# Fitting a helical minibinder to a GyrI-like domain

How does a small protein hold on to a surface that is both greasy and polar? This site, on a GyrI-like domain-containing protein from Gammaproteobacteria, set tryptophans and aliphatic side chains among glutamates, glutamines and exposed backbone. A binder had to cover the former without stranding the latter. Every structure and binding effect I describe was predicted by computation, not measured.

The target: MKPVSIEAIQVHGLVVRTRNVDEMNPETSKIAPLWQQFWQDVAPLLDEQKSQVYGVYYDYESDASGEFNVMAGTDFLTNDNASLKPVTIEKGNYLVFVGKGDMPQTVINTWADIWAYFSADNCEYQRAYTTDFELWKGGDEVHIHIAVK

The starting binder, 66 residues in three helices: SRELVRRFFRRFFPNPEESYEELQELYEEVEDAAEDTGDPEEKLRLQLILFLIRAFIGMFGFVLSD

Predicted structure:
């Protein structure tokens, strides 16, 4: 598996700031309500032909164990919405984990593979913790991009 | 409208009713595995997987509800 170079990508969306330990508790979880809000408020503003759906992880306090931002967003809106925040997915090198199969099981399995990959004692790459992102391709395919040094 | 949201949702999740039922079964399987493991690192990873499953169950329930 080799990193690929990716140019910067502009995304707009809804944002929460969270940490993994809070996400493991349904009473403090923020990512699930974020996506529910996305489907309610943002999805009607999307263009079926032009808009892609992104999950963006950024502004890491430290590593995956600290606080970070999560955006549920898109690269194209049919009109301006002042309540949506911008983020730039940083130009850089990324390992791209491609999930293909039944949804949403494929997204779950792809994240499980990512966590196992980077937890291995002999892992070849170090995470950069700049911007990480999911690109939802639709149908049976998702690409999860993990920034590496 | 809810019809437009559901149509756009199906572009990413073509069979959401079937997936919703399967997620509930998967949740129980992973929950049992997390309870049974003696390895703290495996338990943590399974708990993160449970979080993802709960997030999808919540999202599908929201989109599919009347």
């Amino acid at each position: 598996m080799k990193p690929v170079s990716i140019e910067a990508i502009q995304v707009h969306g809804l944002v929460v700031r969270t940490r993994n330990v809070d996400e493991m508790n349904p009473e403090t979880s923020k990512i699930a309500p974020l996506w529910q809000q996305f489907w309610q408020d943002v999805a009607p503003l999307l263009d079926e032909q032009k808009s892609q759906v992104y999950g963006v992880y950024y502004d890491y306090e430290s590593d995956a164990s600290g606080e970070f931002n999560v955006m549920a967003g898109t690269d194209f809106l049919t009109n301006d919405n002042a309540s949506l925040k911008p983020v730039t997915i940083e130009k850089g090198n990324y390992l791209v984990f491609v999930g293909k199969g039944d949804m949403p099981q494929t997204v779950i399995n792809t994240w499980a593979d990512i966590w196992a990959y980077f937890s291995a004692d002999n892992c070849e790459y170090q995470r950069a913790y700049t911007t990480d992102f999911e690109l939802w391709k639709g149908g049976d395919e998702v690409h999860i991009h993990i920034a590496v040094k | 409208s809810r019809e437009l949201v559901r149509r756009f949702f199906r572009r990413f999740f073509p069979n959401p009713e079937e997936s919703y039922e399967e997620l509930q079964e998967l949740y129980e399987e992973v929950e049992d595995a997390a309870e049974d493991t003696g390895d703290p690192e495996e338990k943590l990873r399974l708990q993160l997987i449970l979080f993802l499953i709960r997030a999808f169950i919540g999202m599908f329930g929201f989109v599919l509800s009347d």

A script chose the changes, always in the binder, and made each pair on the running best, initially this starting sequence.

## Q47->F and I49->Y

In helix 3, Q47 only grazed target M24, while I49 rested on target A112 and W115. My guess from the prediction was that Q47->F with I49->Y weakened binding. F47 still hardly reached M24, and Y49 shifted to target I108 and N109, hydrogen bonding to the latter. Perhaps the ring was too big for isoleucine's place.

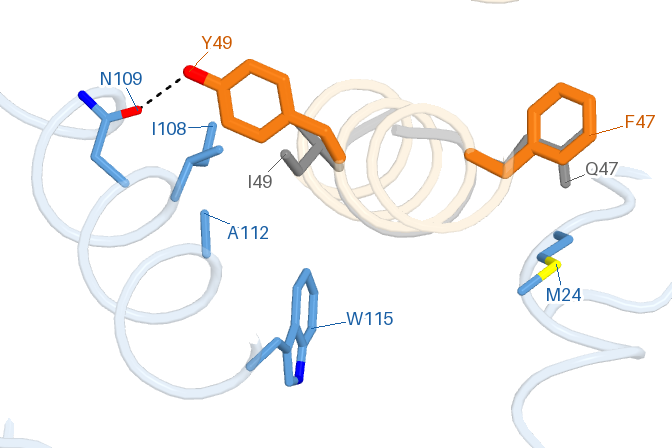
I49->Y and Q47->F near target M24, I108, N109, A112 and W115, with old side chains gray, new ones orange and target residues blue. Each close-up shows one of several predicted models, with close polar atoms joined by dashes; the text follows the consensus of the predictions, so the two can differ.

## F12->W and F51->Y

F12, in helix 1, nestled among target W39, V53, W136 and G138; F51, in helix 3, met target E23 and I31. The F12->W, F51->Y form was predicted to grip far less tightly. Y51 kept its partners, but W12 traded W136 and G138 for target L46, and neighboring R11 lost a backbone hydrogen bond. The larger indole may have displaced helix 1.

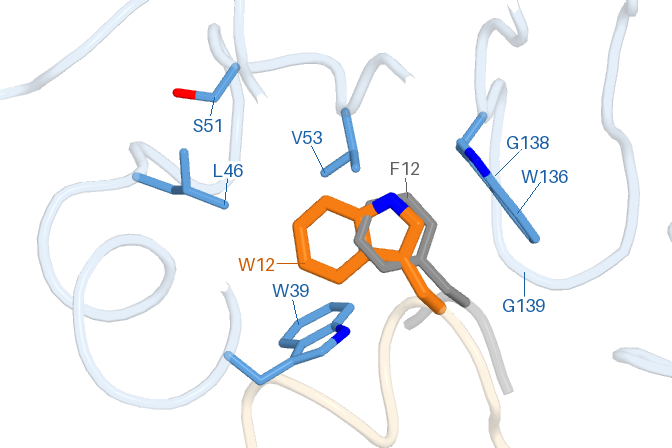
F12->W among target W39, L46, S51, V53, W136, G138 and G139.

## F51->D and F60->Y

F51 lay against target E23 and I31, and F60 against target P104. Against the running best, F51->D with F60->Y likely lost heavily on binding. Y60 stayed on P104. D51 gained a hydrogen bond to target M24's backbone but left I31, and its negative charge beside E23 was plausibly costly.

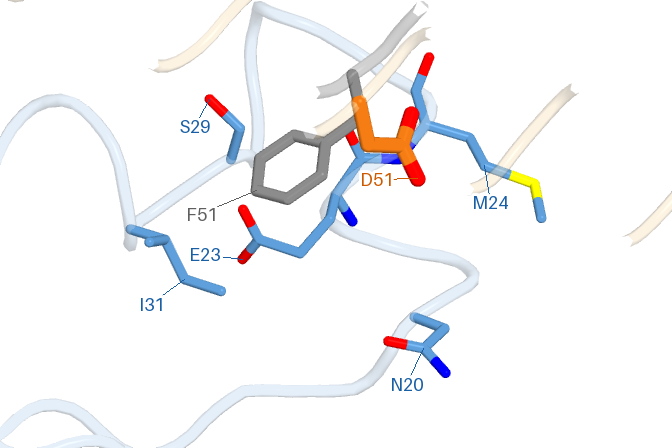
F51->D beside target N20, E23, M24, S29 and I31.

## L44->I and F62->L

Early in helix 3, L44 touched target M24; near its end, F62 covered target Q36 and Q40. The modelled interaction with the L44->I, F62->L variant suffered. I44 found no steady partner and L62 reached only Q36. A flat ring may cover two glutamines better than leucine can.

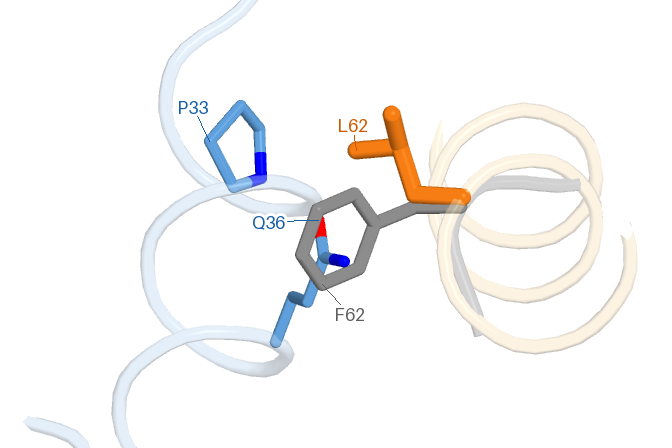
F62->L near target P33 and Q36, with the old binder laid onto the new pose.

## R45->N and I49->F

R45, in helix 3, brushed target W115 and S119, and I49 sat on target A112 and W115. My guess from the prediction was that R45->N with I49->F greatly weakened binding. N45 made no lasting contact and F49 kept only A112, so both positions let go of W115, a possible cause.

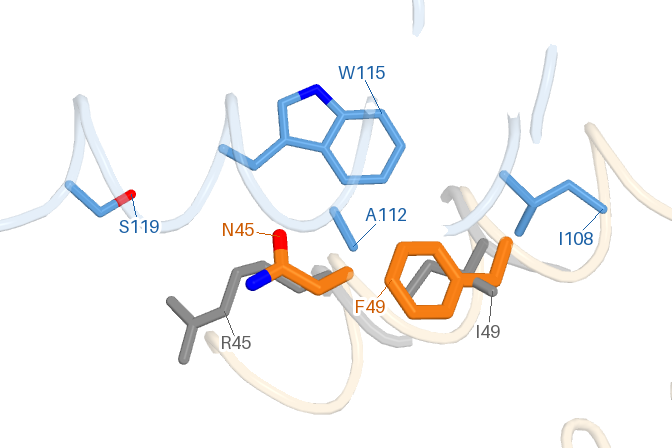
I49->F and R45->N near target I108, A112, W115 and S119.

## F12->N and I49->W

F12 occupied the target's W39 and W136 pocket, and I49 the A112 and W115 patch. The F12->N, I49->W form was expected to grip far less tightly. It could not be placed reliably, so I could only suspect an underfilled pocket, a crowded patch, or both.

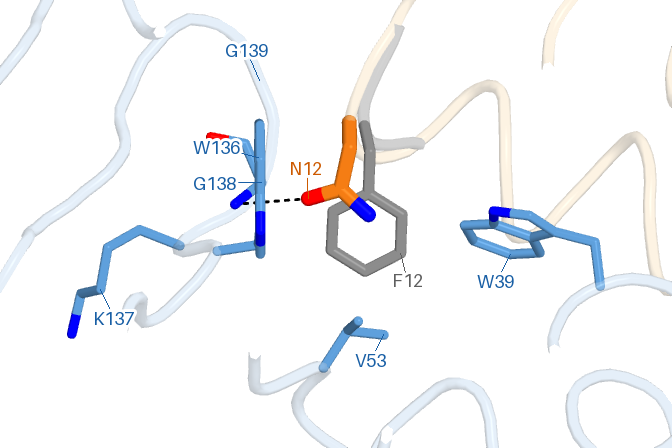
F12->N with target W39, V53, W136, K137, G138 and G139.

## R11->Q and F62->L

R11, in helix 1, hydrogen bonded to the backbone of target E48 and G139, while F62 spanned target Q36 and Q40. Against the running best, R11->Q with F62->L likely lost by a wide margin. Its position on the target was uncertain. Glutamine may have lacked the reach and charge that suited acidic E48's surroundings.

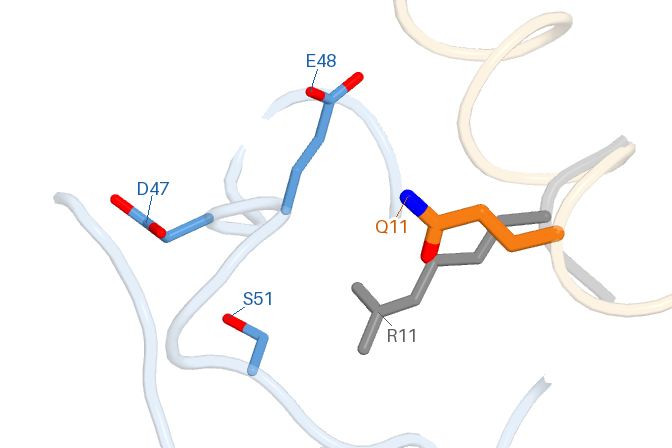
R11->Q near target D47, E48 and S51.

## L23->Y and R45->L

L23, in helix 2, leaned on target P104, and R45 skimmed target W115 and S119. The predicted interaction with the L23->Y, R45->L variant suffered badly. No dependable arrangement emerged, so contacts could not explain the loss.

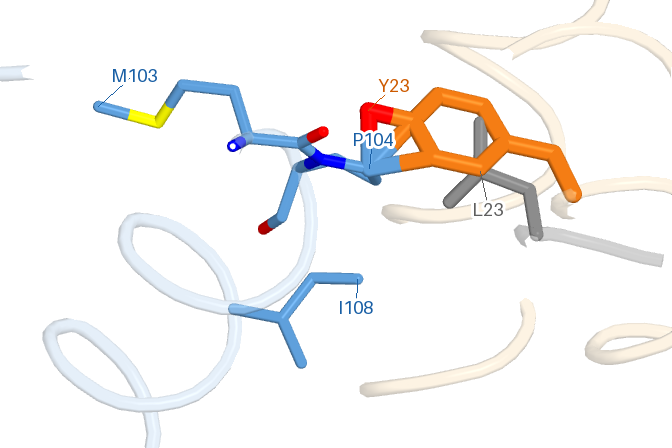
L23->Y near target M103, P104 and I108.

## F12->Y and L44->E

F12 contacted target W39, V53, W136 and G138, and L44 contacted target M24. My guess from the prediction was that F12->Y with L44->E strengthened binding, and this became the running best. Y12 kept all four partners, E44 had no steady one, and binder L4 picked up target P44. Tyrosine apparently preserved the ring's fit, though the contacts did not reveal which change helped.

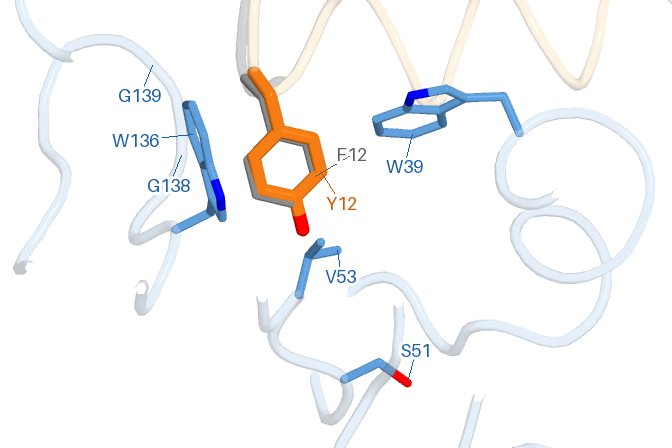
F12->Y among target W39, S51, V53, W136, G138 and G139.

## F13->P and G58->T

F13, in the loop after helix 1, touched target M103, P104 and W136; G58, in helix 3, hydrogen bonded through its backbone to target Q36. The F13->P, G58->T form was predicted to grip much less tightly. Its placement was unreliable. Proline removed an aromatic ring and beta-branched threonine suits helices poorly, so either might have hurt.

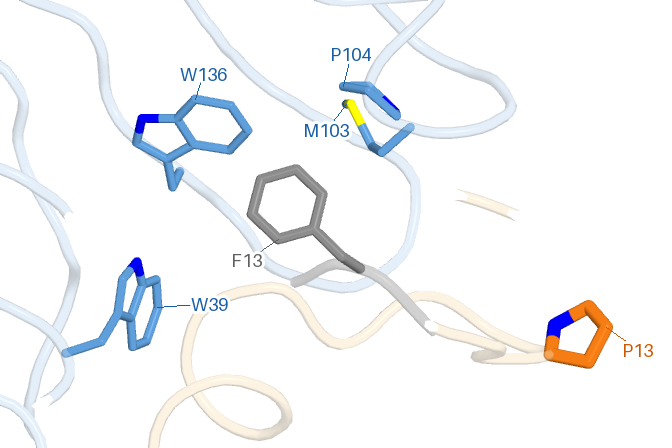
F13->P near target W39, M103, P104 and W136, with the variant laid onto the earlier design's pose.

## I49->F and R54->W

I49 now touched just target A112. R54, in helix 3, lay on target P26 and hydrogen bonded to target M24's backbone. Against the running best, I49->F with R54->W likely lost heavily. F49 added no partner, and W54 kept P26 without the hydrogen bond. That missing bond, or bulk at 49, could have been responsible.

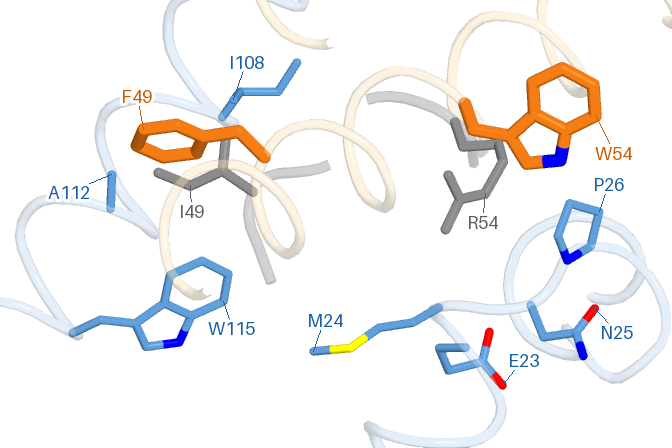
R54->W and I49->F near target E23, M24, N25, P26, I108, A112 and W115.

## R11->S and A55->G

R11 engaged target E48 and G139, and A55, in helix 3, met target A32. The computed interaction with the R11->S, A55->G variant suffered. S11 kept only the backbone bond to G139, and G55 scarcely reached A32. Serine was presumably too short for E48, and glycine may have loosened the helix.

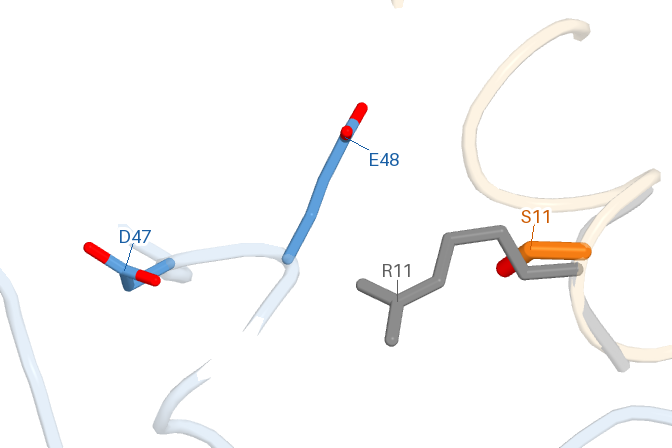
R11->S beside target D47 and E48.

## F8->R and I49->T

F8, in helix 1, rested against target L46 and E48, and I49 against target A112. My guess from the prediction was that F8->R with I49->T strengthened binding, and both were carried forward. R8 lay along target A43 and L46, hydrogen bonding to both backbones, while T49 made only light contacts. Arginine seemed well matched to exposed carbonyls near a glutamate, though its contribution was not isolated.

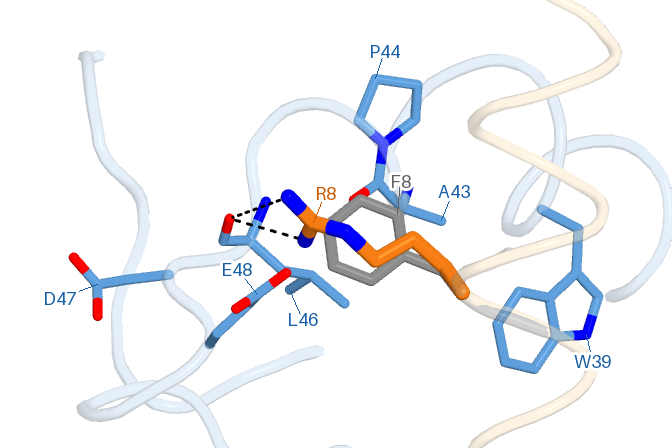
F8->R among target W39, A43, P44, L46, D47 and E48.

## Y12->W and F60->W

Y12 filled the target's W39 and W136 pocket, and F60 touched target P104. The Y12->W, F60->W form was predicted to grip far less tightly. W12 actually added contacts, including hydrogen bonds to the target backbone, and W60 kept P104, but binder F13 lost P104. Extra bulk may have disturbed the neighboring fit.

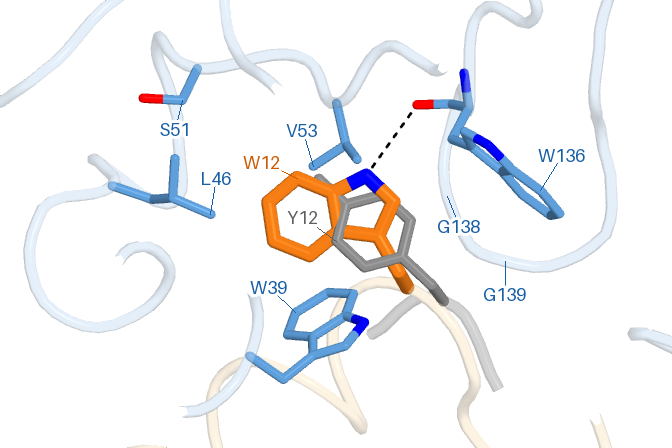
Y12->W among target W39, L46, S51, V53, W136, G138 and G139.

## F9->M and Y12->Q

F9 and Y12 both pressed on target W39 from helix 1, with Y12 also reaching V53, W136 and G138. Against the running best, F9->M with Y12->Q likely lost by a long way. No trustworthy complex emerged. Removing two rings probably left this hydrophobic region poorly covered.

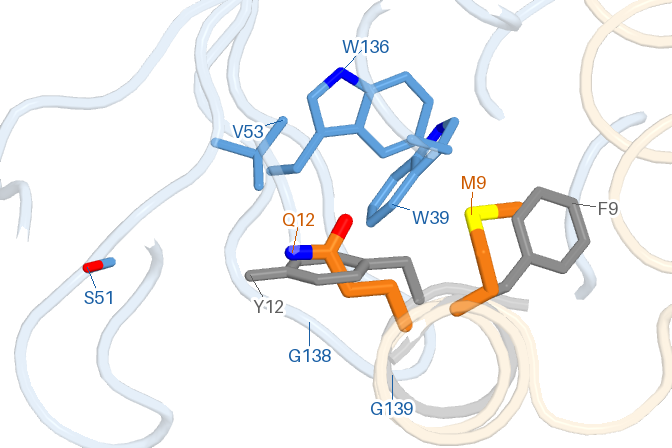
Y12->Q and F9->M near target W39, S51, V53, W136, G138 and G139.

## R45->S and F62->Y

By now R45 lay on target W115 and hydrogen bonded to target S119; F62 still covered target Q36 and Q40. The predicted interaction with the R45->S, F62->Y variant suffered. Y62 added a hydrogen bond to Q40, but S45 lost S119 and only grazed W115. Arginine's reach may have mattered more than the new bond.

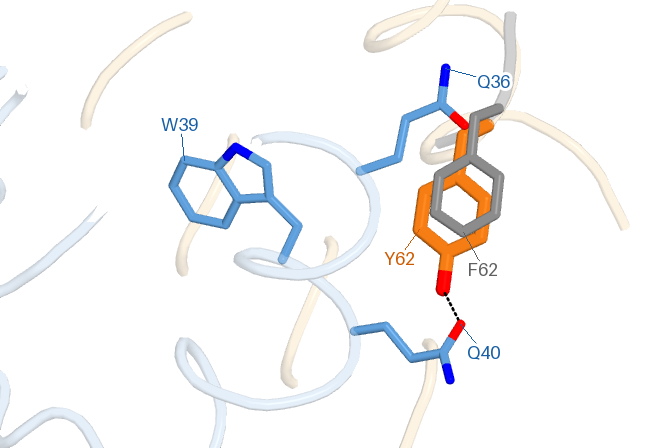
F62->Y beside target Q36, W39 and Q40.

## L52->M and M59->R

In helix 3, L52 sat against target I108, W111 and W115, and M59 against target W39. My guess from the prediction was that L52->M with M59->R weakened binding. M52 kept all three partners, whereas R59 moved from W39 to target W35. A charge may have been unwelcome between these tryptophans.

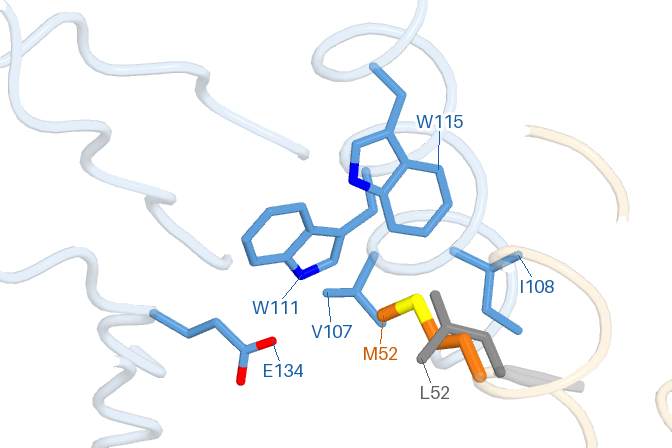
L52->M near target V107, I108, W111, W115 and E134.

## F51->Y and L52->F

F51 touched target E23 and I31, and L52 touched target I108, W111 and W115. The F51->Y, L52->F form was expected to grip less tightly. Y51 exchanged I31 for target M24, F52 lost I108, and binder R45 lost its hydrogen bond to target S119. Two adjacent rings may have fitted awkwardly.

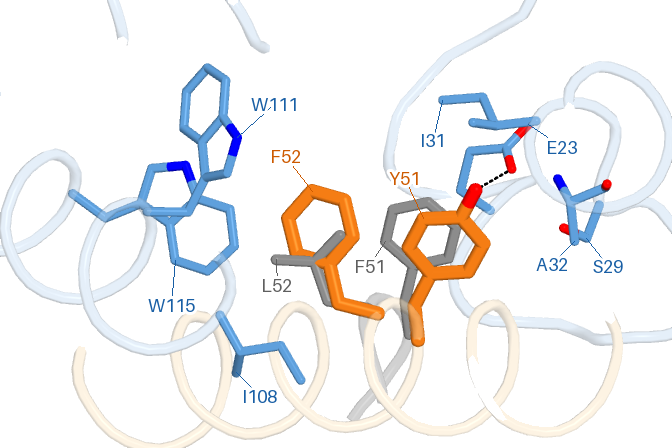
F51->Y and L52->F with target E23, S29, I31, A32, I108, W111 and W115.

## F51->M and G58->E

F51 met target E23 and I31, and G58's backbone bonded to target Q36. Against the running best, F51->M with G58->E likely won on binding, and both were kept. M51 settled against E23 and target M24. E58 retained the Q36 bond and took over target A32 from binder A55. Flexible, nonpolar methionine may have adapted better than tyrosine or aspartate, and glutamate favors helices more than glycine or threonine does.

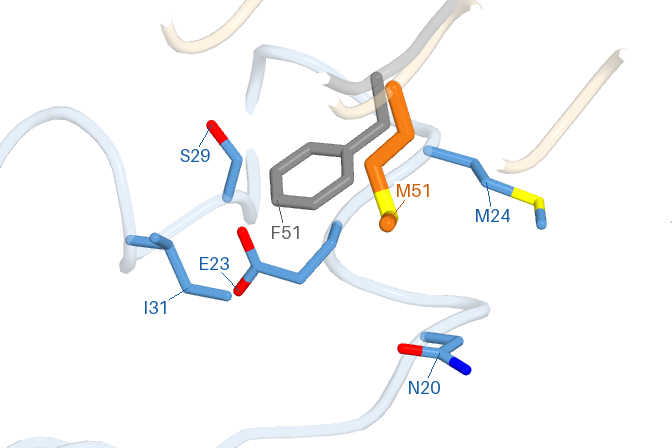
F51->M beside target N20, E23, M24, S29 and I31.

## The combined changes

That last design was the overall best, carrying F8->R, F12->Y, L44->E, I49->T, F51->M and G58->E. Its modelled interface was confident, and its predicted binding far better than the start's.

The final binder: SRELVRRRFRRYFPNPEESYEELQELYEEVEDAAEDTGDPEEKERLQLTLMLIRAFIEMFGFVLSD

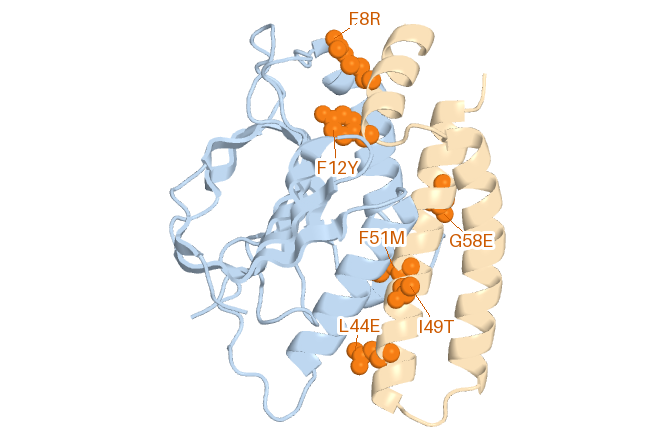
The whole final complex, target pale blue and binder pale orange, with side chains that differ from the start as orange spheres.

## What this target wanted

Because changes came in pairs, each preference remained an inference. The predictions favored a hydrophobic center: tyrosine or phenylalanine at binder position 12, F9 and M59 on target W39, F13 by target W136, and L52 against target I108 and W111. Binder L48 and F56 also carried this interface but were never varied.

Around it, they favored binder arginines at 8 and 11 near target E48, at 45 by target W115 and S119, and at 54 by target P26. Methionine suited binder position 51, phenylalanine 62, threonine 49, and glutamate 44 and 58.

The predictions disfavored designs with aromatics at 49, tryptophan or small amides at 12, aspartate or tyrosine at 51, or shortened arginines. Extra hydrogen bonds seemed a poor trade for disturbing the hydrophobic fit.